# Fitting a nanobody to a thioredoxin domain

How do you grip a surface that is partly oily and partly charged? This site on a thioredoxin domain-containing protein from Thermofilaceae mixes exposed aromatic rings and loop backbone with acidic and basic side chains. A binder has to cover the greasy parts without stranding polar groups away from water.

The target sequence: MGVRCVPTVILFKAAHRYIFWCLEVGLLDVSVEQAENYLRSMRVVVLDFYAEWCIPCKAVEEVLDQVSKAFRSSTDVAFLRIDVDRDKRAVERFEVYGLPTVIVFQKGLEVRRFTGVPRNFAIELARLIKSLS

The starting nanobody: QVQLQESGGGLVQAGGSLRLSCAASGITISNSSLAWYRQTPGKQRERIAIIIPSGIAVYVDSVKGRFTISRDDAKNTMYLQMNSLIPEDTAVYYCNLIDFGWEGSEQFWGRGTQVTVSS

Folding the sequences together gives this model.
């Protein structure tokens, strides 16, 4: 996973200030609380739920890694994942009762939920993100 | 192919206990989420408890502290221990299995078992 930073110049009382705004590129491991912060601030959030015992979750992660690269220049889309065993609040908060599960949010509202490893997952997900961005 | 068979229902006095069992065949439950639903006449089926493969369980408020869902993957069976029963718990109880696989998810249902709690 990488980090992309953009320098932003603002002028304050005739002085130049550089503000570096950084967005992590790729699939970011988060807690439920951290995910909530992204849900409040990002236009589109792709939230992956996984556990180490979940064999098909590995296939979903490979797809998400590839799809996230297609959106690496976008500052409007975040790709996150939560380990449901590490943060047990995730199951009840997001109603995740099976794995793999990927939920897509627009402006903090759930708009699509993918369960298992659906056919054409990469294509469907990429099309959905483009339509929401 | 996949079959879920509930057992353990019946008539019980208020304050009593029952243990429901759901035996699965045609599928190994170890990678599945398992749930208990109940339904009273004229109402929609309500999920009251669910347990995921890791053992994390979630309950609706009306049964928290009285009911316990558990799984025995070696016996391919899940259970619902129902304590401190009240007449409002009278319903048909259904076993539900959610199998998340490579092609999406699939749900399987048992035929249901009647639980009747007399006052």
């Amino acid at each position: 996973m990488g980090v992309r930073c953009v320098p932003t110049v603002i002028l304050f009382k005739a002085a130049h200030r550089y503000i570096f705004w950084c967005l992590e590129v790729g699939l970011l491991d988060v807690s439920v609380e951290q995910a909530e912060n992204y849900l409040r601030s990002m236009r589109v959030v792709v939230l992956d739920f996984y556990a180490e015992w979940c064999i098909p979750c590995k296939a979903v992660e490979e797809v998400l890694d590839q799809v996230s690269k297609a959106f690496r220049s976008s500052t409007d889309v975040a790709f996150l994942r939560i380990d449901v065993d590490r943060d047990k609040r995730a199951v009840e908060r997001f109603e995740v009762y099976g794995l793999p599960t990927v939920i897509v949010f627009q402006k903090g509202l759930e708009v699509r939920r993918f369960t298992g490893v659906p056919r054409n997952f990469a294509i469907e997900l990429a099309r959905l993100i483009k339509s929401l961005s | 192919q996949v079959q879920l068979q509930e057992s353990g229902g019946g008539l019980v006095q208020a304050g009593g206990s029952l243990r429901l069992s759901c035996a699965a065949s045609g599928i190994t439950i170890s990678n599945s989420s398992l749930a208990w639903y109940r339904q009273t006449p004229g109402k929609q089926r309500e999920r009251i408890a669910i347990i995921i493969p890791s053992g994390i369980a979630v309950y609706v408020d009306s049964v928290k502290g009285r009911f316990t869902i558990s799984r025995d993957d070696a016996k391919n069976t899940m259970y619902l221990q129902m304590n401190s029963l009240i007449p409002e718990d009278t319903a048909v109880y259904y076993c539900n299995l959610i199998d998340f696989g490579w092609e999406g998810s699939e749900q399987f249902w048992g035929r249901g078992t009647q639980v009747t709690v007399s006052s």

Numbering is sequential along each chain and follows no antibody scheme. All structures and binding outcomes here are computed, and none has been tested by experiment.

At the start, the nanobody's Ser33, Arg47, Ile50 and Ile52 surround the target's Tyr97. Its CDR2 loop also reaches the target's Trp53 and the helix carrying Val91, while CDR3 lies against the loops holding Leu99 and Val117. Each candidate is made from the best design so far and compared with it. Edits always refer to the nanobody.

## The CDR2 face and the CDR3 rings

What does I52Q/G101R do?

Result: It is predicted to weaken binding sharply. Ile52 rests against the target's Val91 and Tyr97, while Gly101 grazes Gly116 and Val117. The candidate has no reliable pose. A polar amide may suit the oily patch poorly, or arginine may crowd the loop.

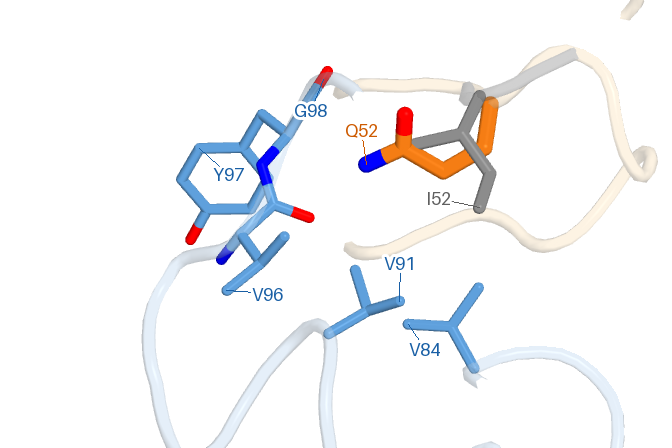
I52Q laid onto the earlier pose near target Val91 and Tyr97, with the old side chain gray, the new one orange and target residues blue. Here and below, any dashes link polar atoms that lie close in one sampled model; the discussion ignores those that don't recur across predictions.

How does S54I/I56D fare?

Result: This is a much poorer predicted binder, with an uncertain placement. Isoleucine cannot reproduce Ser54's hydrogen bond to the target's Asp85. Aspartate, though it might pair with the target's Lys88, lacks the hydrocarbon surface that Ile56 lays against Lys88 and Val91.

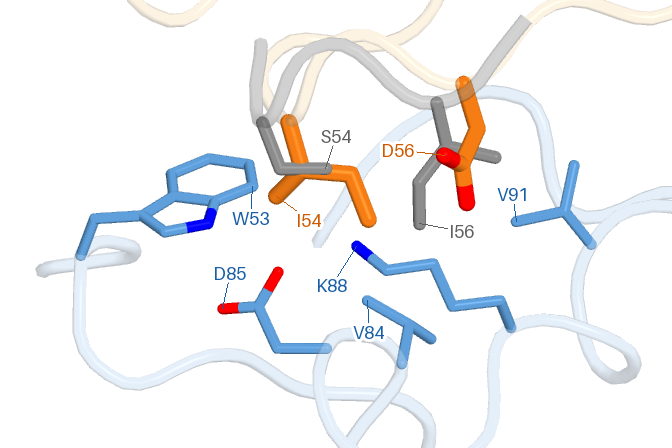
S54I/I56D with target Trp53, Asp85, Lys88 and Val91.

What about N31D/F100T/S105G?

Result: Predicted binding weakens, and no dependable pose emerges. Asn31 and Ser105 only brush the target, whereas Phe100 covers its Gly98, Leu99 and Thr115. Losing that ring is a plausible cause, though the edits cannot be separated.

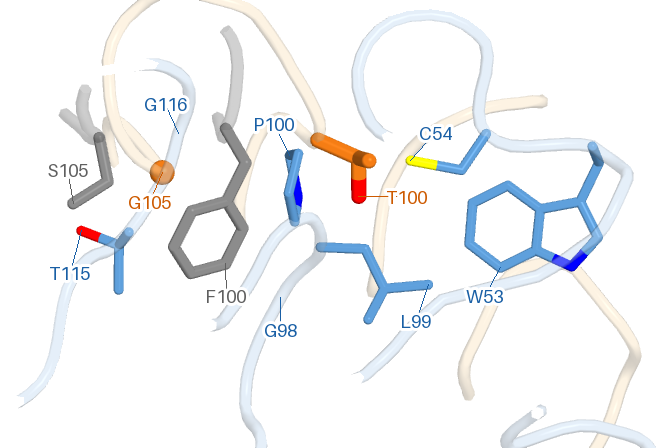
F100T and S105G with target Gly98, Leu99 and Thr115.

What happens with I52W/P53I/V58H?

Result: The candidate is a far poorer predicted binder. The original residues meet the target's Val91 and Tyr97 (Ile52), Trp53 (Pro53) and Glu92 (Val58). Their replacements yield no trustworthy pose, perhaps because tryptophan is too large for the space that Ile52 fills.

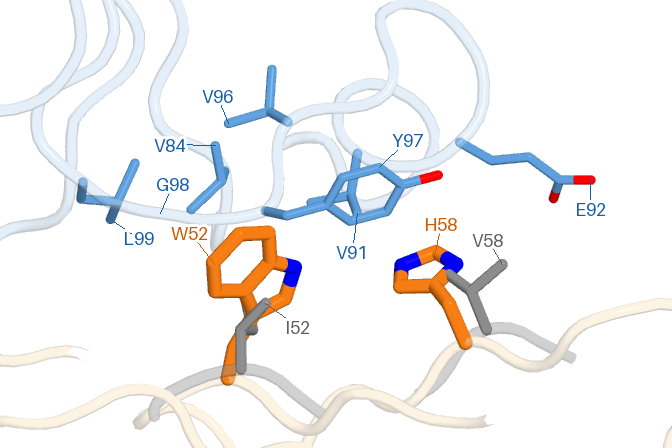
I52W and V58H with target Val91, Glu92 and Tyr97.

Where does S33D/F100N/W102K lead?

Result: Binding is predicted to weaken greatly, and the arrangement of the complex becomes unclear. Ser33 hydrogen-bonds to the backbone of the target's Tyr97, and Trp102 lies against its Pro56, Ala59 and Val117. Replacing both Phe100 and Trp102 with polar residues probably leaves much hydrophobic surface uncovered.

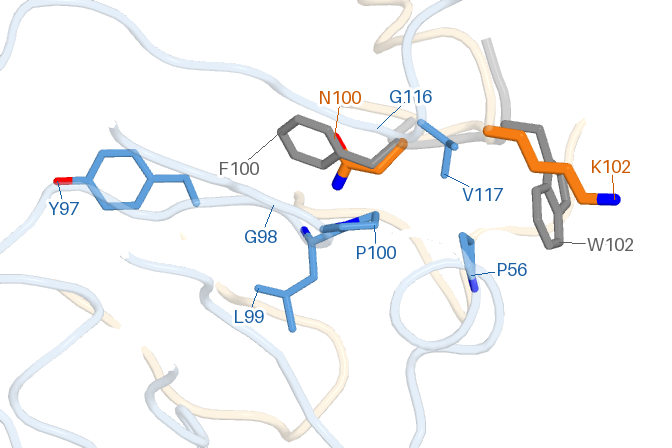
F100N and W102K laid onto the earlier pose, with target Pro56, Leu99 and Val117.

## Around the target's Trp53 and Tyr97

What does N31Q/P53W/F100Y do?

Result: It is predicted to strengthen binding and becomes the best design so far. Where Pro53 touched only the target's Trp53, the nanobody's new Trp53 also reaches Val84, Tyr97 and Leu99 and hydrogen-bonds to Asp85. An indole suits such a mixed site, offering a broad nonpolar face and an NH donor.

The longer Gln31 settles against the target's Trp53, and Tyr100 still covers its Gly98 and Leu99. Ser54 gives up its packing and hydrogen bond. The new tryptophan shows the most visible gain, but the credit belongs to all three edits together.

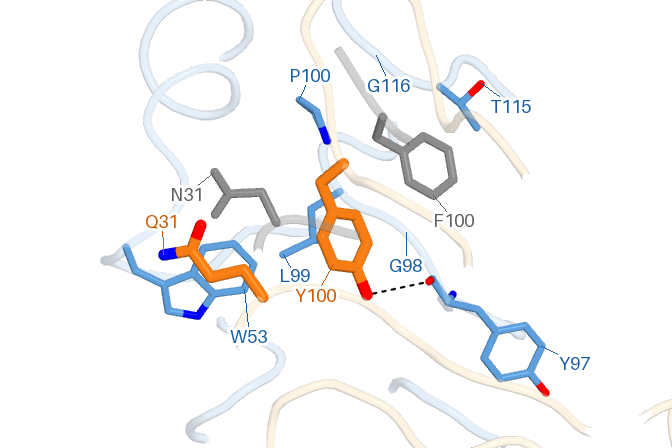
F100Y and N31Q with target Trp53, Gly98 and Leu99.

How does Q31N/V58H/E103R compare?

Result: Predicted binding falls steeply, with no convincing pose. Glu103 forms a salt bridge with the target's Arg119, so arginine here could turn attraction into repulsion. The candidate also shortens Gln31 beside the target's Trp53 and replaces Val58 beside Glu92.

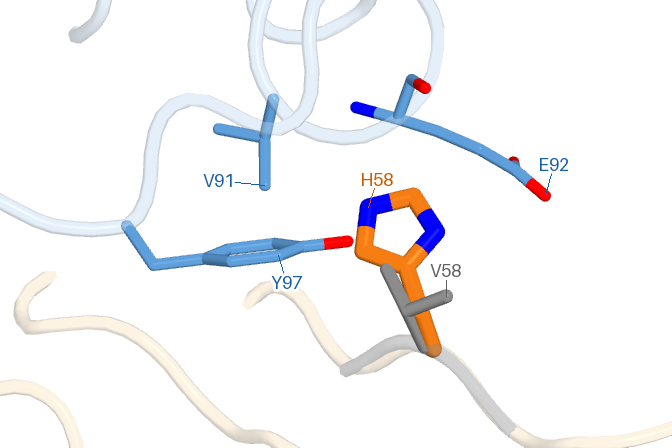
V58H laid onto the earlier pose, with target Val91, Glu92 and Tyr97.

What comes of I50L/I52Q/S105H?

Result: This is a much poorer predicted binder, and its position on the target is unresolved. Ile50 and Ile52 both press on the target's Tyr97, while Ser105 only skims Thr115. Changing the shape of one isoleucine and the polarity of the other may spoil the tyrosine's seat.

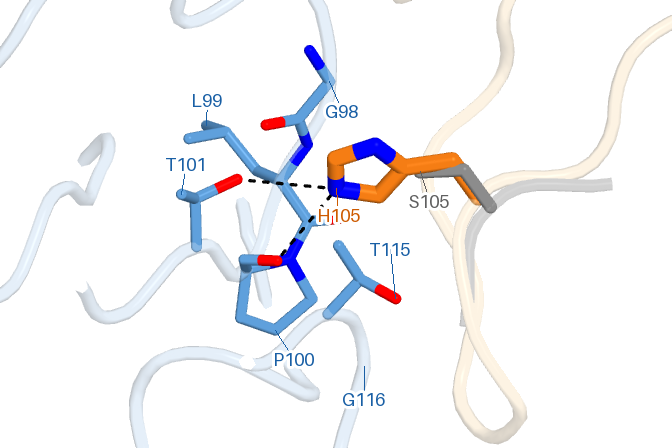
S105H with target Thr115 and Gly116.

And S33W/I50M?

Result: The pair is predicted to weaken binding severely, leaving no credible pose. Ser33 sits close enough to hydrogen-bond to the target's Tyr97 backbone, so tryptophan may simply not fit. Methionine also puts a more flexible chain where Ile50 supports that tyrosine.

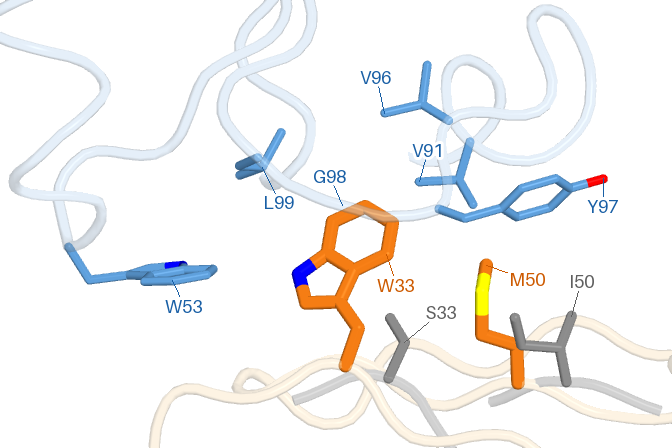
S33W/I50M with target Val91, Tyr97 and Gly98.

What is the effect of W53Y/I98L/G101Q?

Result: The candidate is a poorer predicted binder. Tyr53 keeps the contact with the target's Trp53 and the hydrogen bond to Asp85, but loses Val84, Tyr97 and Leu99. Leu98 lacks even the light touch that Ile98 had on the target's Tyr97.

There are gains too: Gln101 makes a backbone hydrogen bond with the target's Val117, Tyr100 reaches Pro100, and Ser105 bonds to Thr115. These apparently do not make up for the smaller ring's reduced coverage.

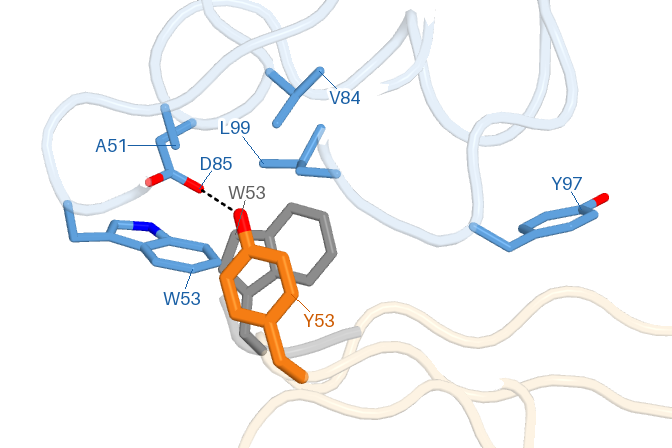
W53Y with target Trp53, Val84, Asp85, Tyr97 and Leu99.

How does I52E/S54T fare?

Result: Binding is predicted to be far weaker, and the nanobody finds no well-defined position. Ser54 now only grazes the target's Asp85, so suspicion falls on Glu52. Burying a carboxylate against the target's Val91 and Tyr97 would be costly.

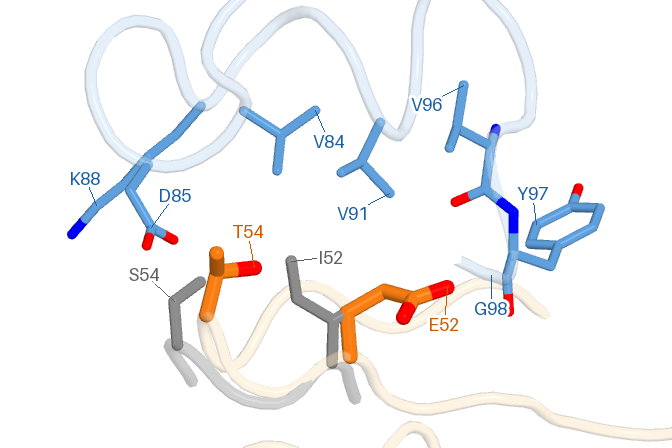
I52E/S54T with target Asp85, Val91 and Tyr97.

What about I52Y/S54L/S105A?

Result: It too is a much poorer predicted binder with an unreliable pose. Both serines make only marginal contact, with the target's Asp85 and Thr115. Tyrosine retains plenty of nonpolar surface, but its long, flat ring may fit badly in Ile52's place.

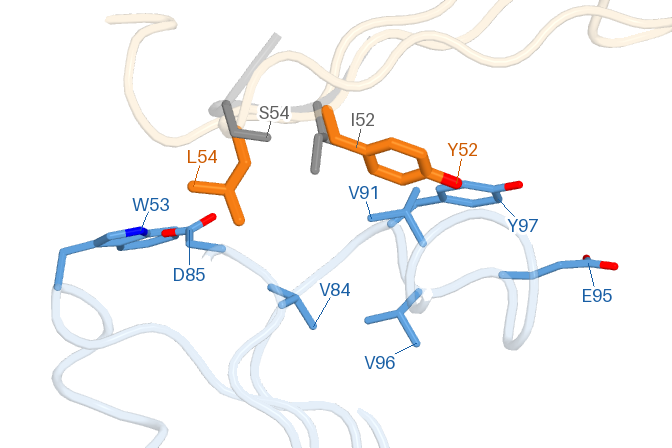
I52Y and S54L laid onto the earlier pose, with target Asp85, Val91 and Tyr97.

What happens with S33P/I56V?

Result: This pair is predicted to strengthen binding and is carried forward. Pro33 trades serine's hydrogen bond for packing against the target's Tyr97 and Gly98. Its compact ring may also stiffen CDR1. Val56 touches the target's Lys88 and Val91, just as isoleucine did.

Elsewhere, the nanobody's Arg47 regains a hydrogen bond to Tyr97 that the starting design had. Backbone bonding to the target's Val117 shifts from Trp102 to Gly101 and Gly104.

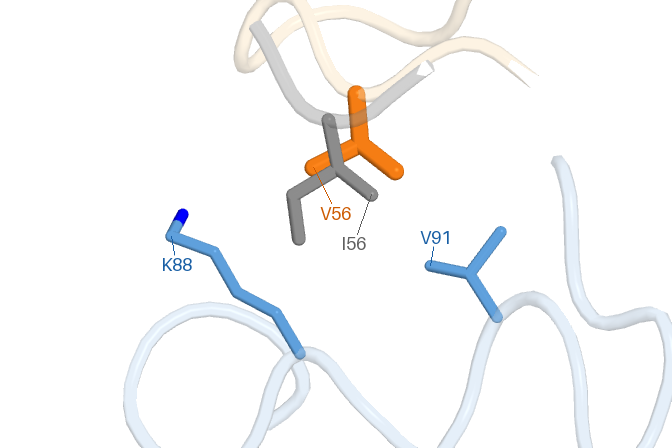
I56V with target Lys88 and Val91.

## The CDR3 loop and the helix beside CDR2

What does W53F/Y100T do?

Result: Predicted binding weakens drastically, and no pose can be trusted. Phenylalanine is smaller than the nanobody's Trp53 and cannot hydrogen-bond to the target's Asp85. Threonine lacks the ring that Tyr100 spreads over the target's Gly98, Leu99, Thr115 and Gly116. Either loss could matter.

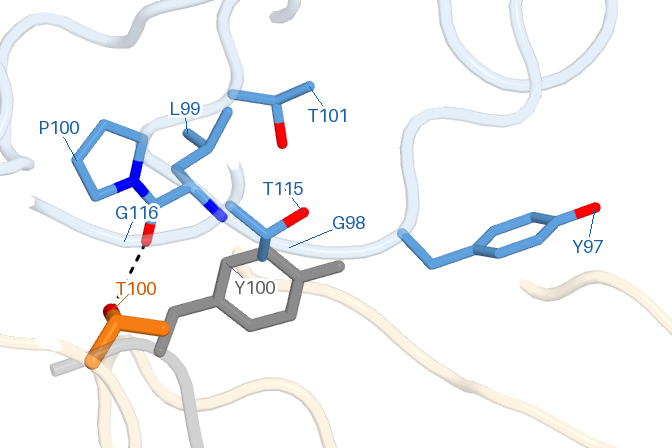
Y100T with target Gly98, Leu99, Thr115 and Gly116.

How does V56I/E103G compare?

Result: It is a better predicted binder and becomes the best design so far. The restored Ile56 meets the same target residues, Lys88 and Val91. Gly103 gives up glutamate's packing and salt bridge with the target's Arg119, and instead hydrogen-bonds backbone to backbone with Val117.

Glycine's flexibility may let CDR3 lie closer, and exposed salt bridges are often worth little. Isoleucine's extra carbon could contribute as well.

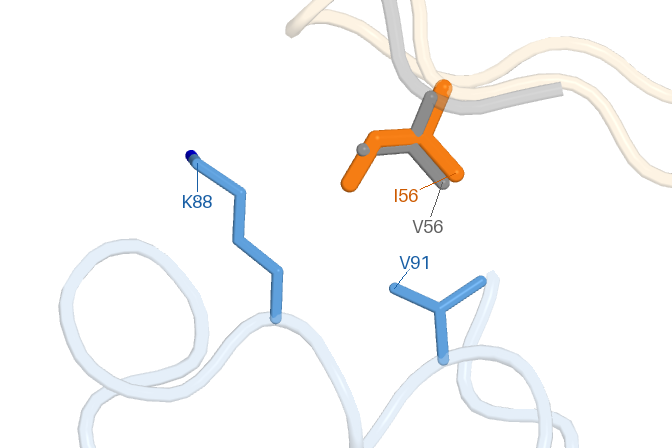
V56I with target Lys88 and Val91.

Where does I52A/S105V lead?

Result: The edits are predicted to weaken binding substantially. Ala52 still touches the target's Tyr97 but no longer reaches Val91. The nanobody's Arg47 loses its hold on Tyr97, although its Trp53 picks up contact there. Val105 packs against the target's Thr115 in place of serine's hydrogen bond. An underfilled space at position 52 is a likely contributor.

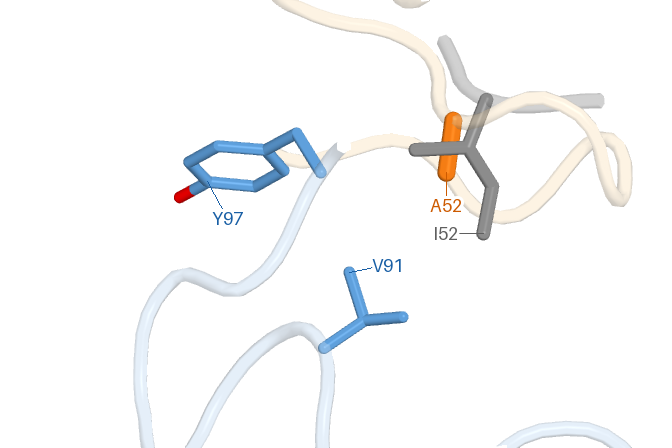
I52A with target Val91 and Tyr97.

What comes of I52Y/I56V?

Result: This is a far poorer predicted binder, without a dependable pose. Valine at 56 has already kept contact with the target's Lys88 and Val91 in an earlier design. That points to Tyr52, which probably cannot nestle against Val91 and Tyr97 as isoleucine does.

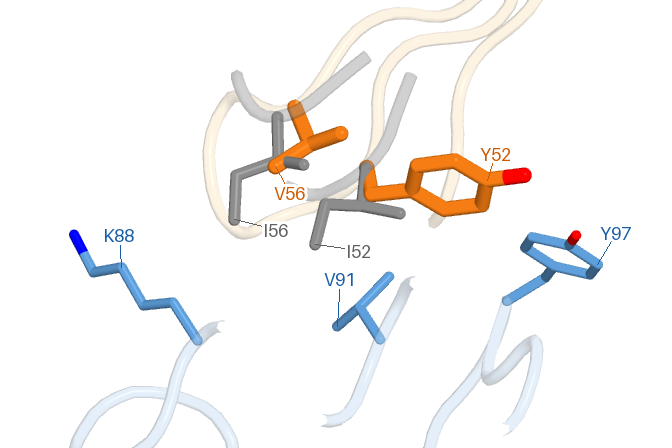
I52Y/I56V with target Lys88, Val91 and Tyr97.

And P33A/I56V?

Result: Binding is predicted to weaken. Ala33 retains the target's Tyr97 but loses Gly98, while the nanobody's Trp53 gains contact with Tyr97. Val56 keeps the same partners as isoleucine. Proline's extra surface and rigidity may be missed, though the shorter side chain at 56 could share the blame.

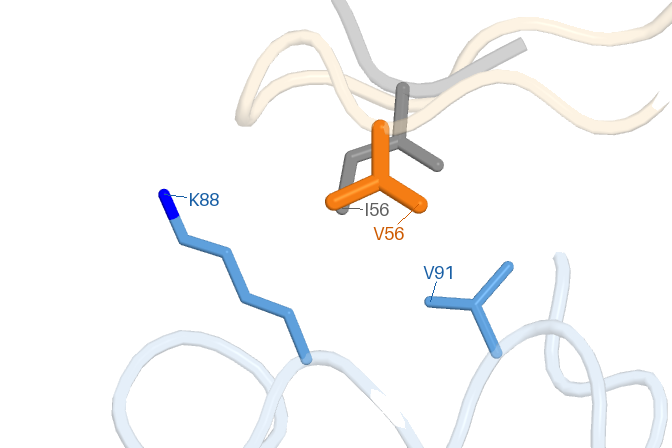
I56V beside the target's Lys88 and Val91.

## The whole interface

The best design overall comes from the V56I/E103G candidate and differs from the start by N31Q/S33P/P53W/F100Y/E103G. It is a far better predicted binder than the starting nanobody, and its interface is modelled with confidence.

The final sequence: QVQLQESGGGLVQAGGSLRLSCAASGITISQSPLAWYRQTPGKQRERIAIIIWSGIAVYVDSVKGRFTISRDDAKNTMYLQMNSLIPEDTAVYYCNLIDYGWGGSEQFWGRGTQVTVSS

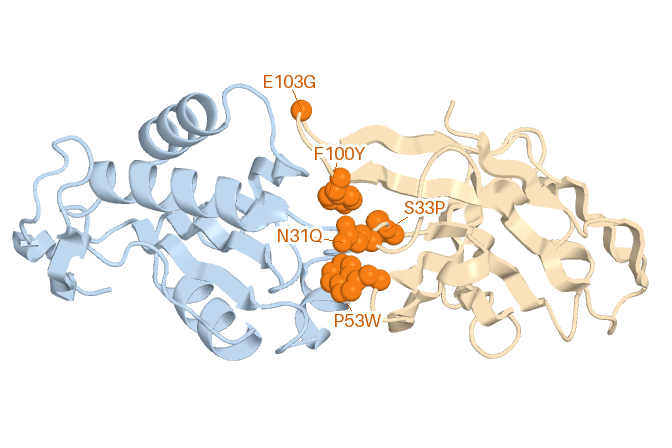
The final complex, with the target pale blue, the nanobody pale orange and the side chains that differ from the start as orange spheres.

Since every candidate combines edits, the preferences at single positions are inferences. Around the target's Tyr97 and Val91, the predictions favor compact hydrophobic side chains: Pro33, Ile50 and especially Ile52, with Arg47 supplying a hydrogen bond. Along the target's helix, they favor keeping branched nonpolar residues at nanobody positions 56 and 58.

Large rings are favored on either side. Tryptophan at nanobody position 53 covers the target's Trp53, Val84 and Leu99 while bonding to Asp85, with Gln31 alongside. Tyr100 lies over the target's Gly98 to Pro100, and Trp102 covers its Pro56, Ala59 and Val117. Glycines at nanobody positions 101, 103 and 104 present their backbone to Val117, and Ser105 bonds to the target's Thr115.

The predictions argue against polar, aromatic or very small replacements for Ile52, and against bulk or charge at position 33. They also disfavor a smaller ring at 53, the loss of a ring at 100 or 102, and a positive charge facing the target's Arg119.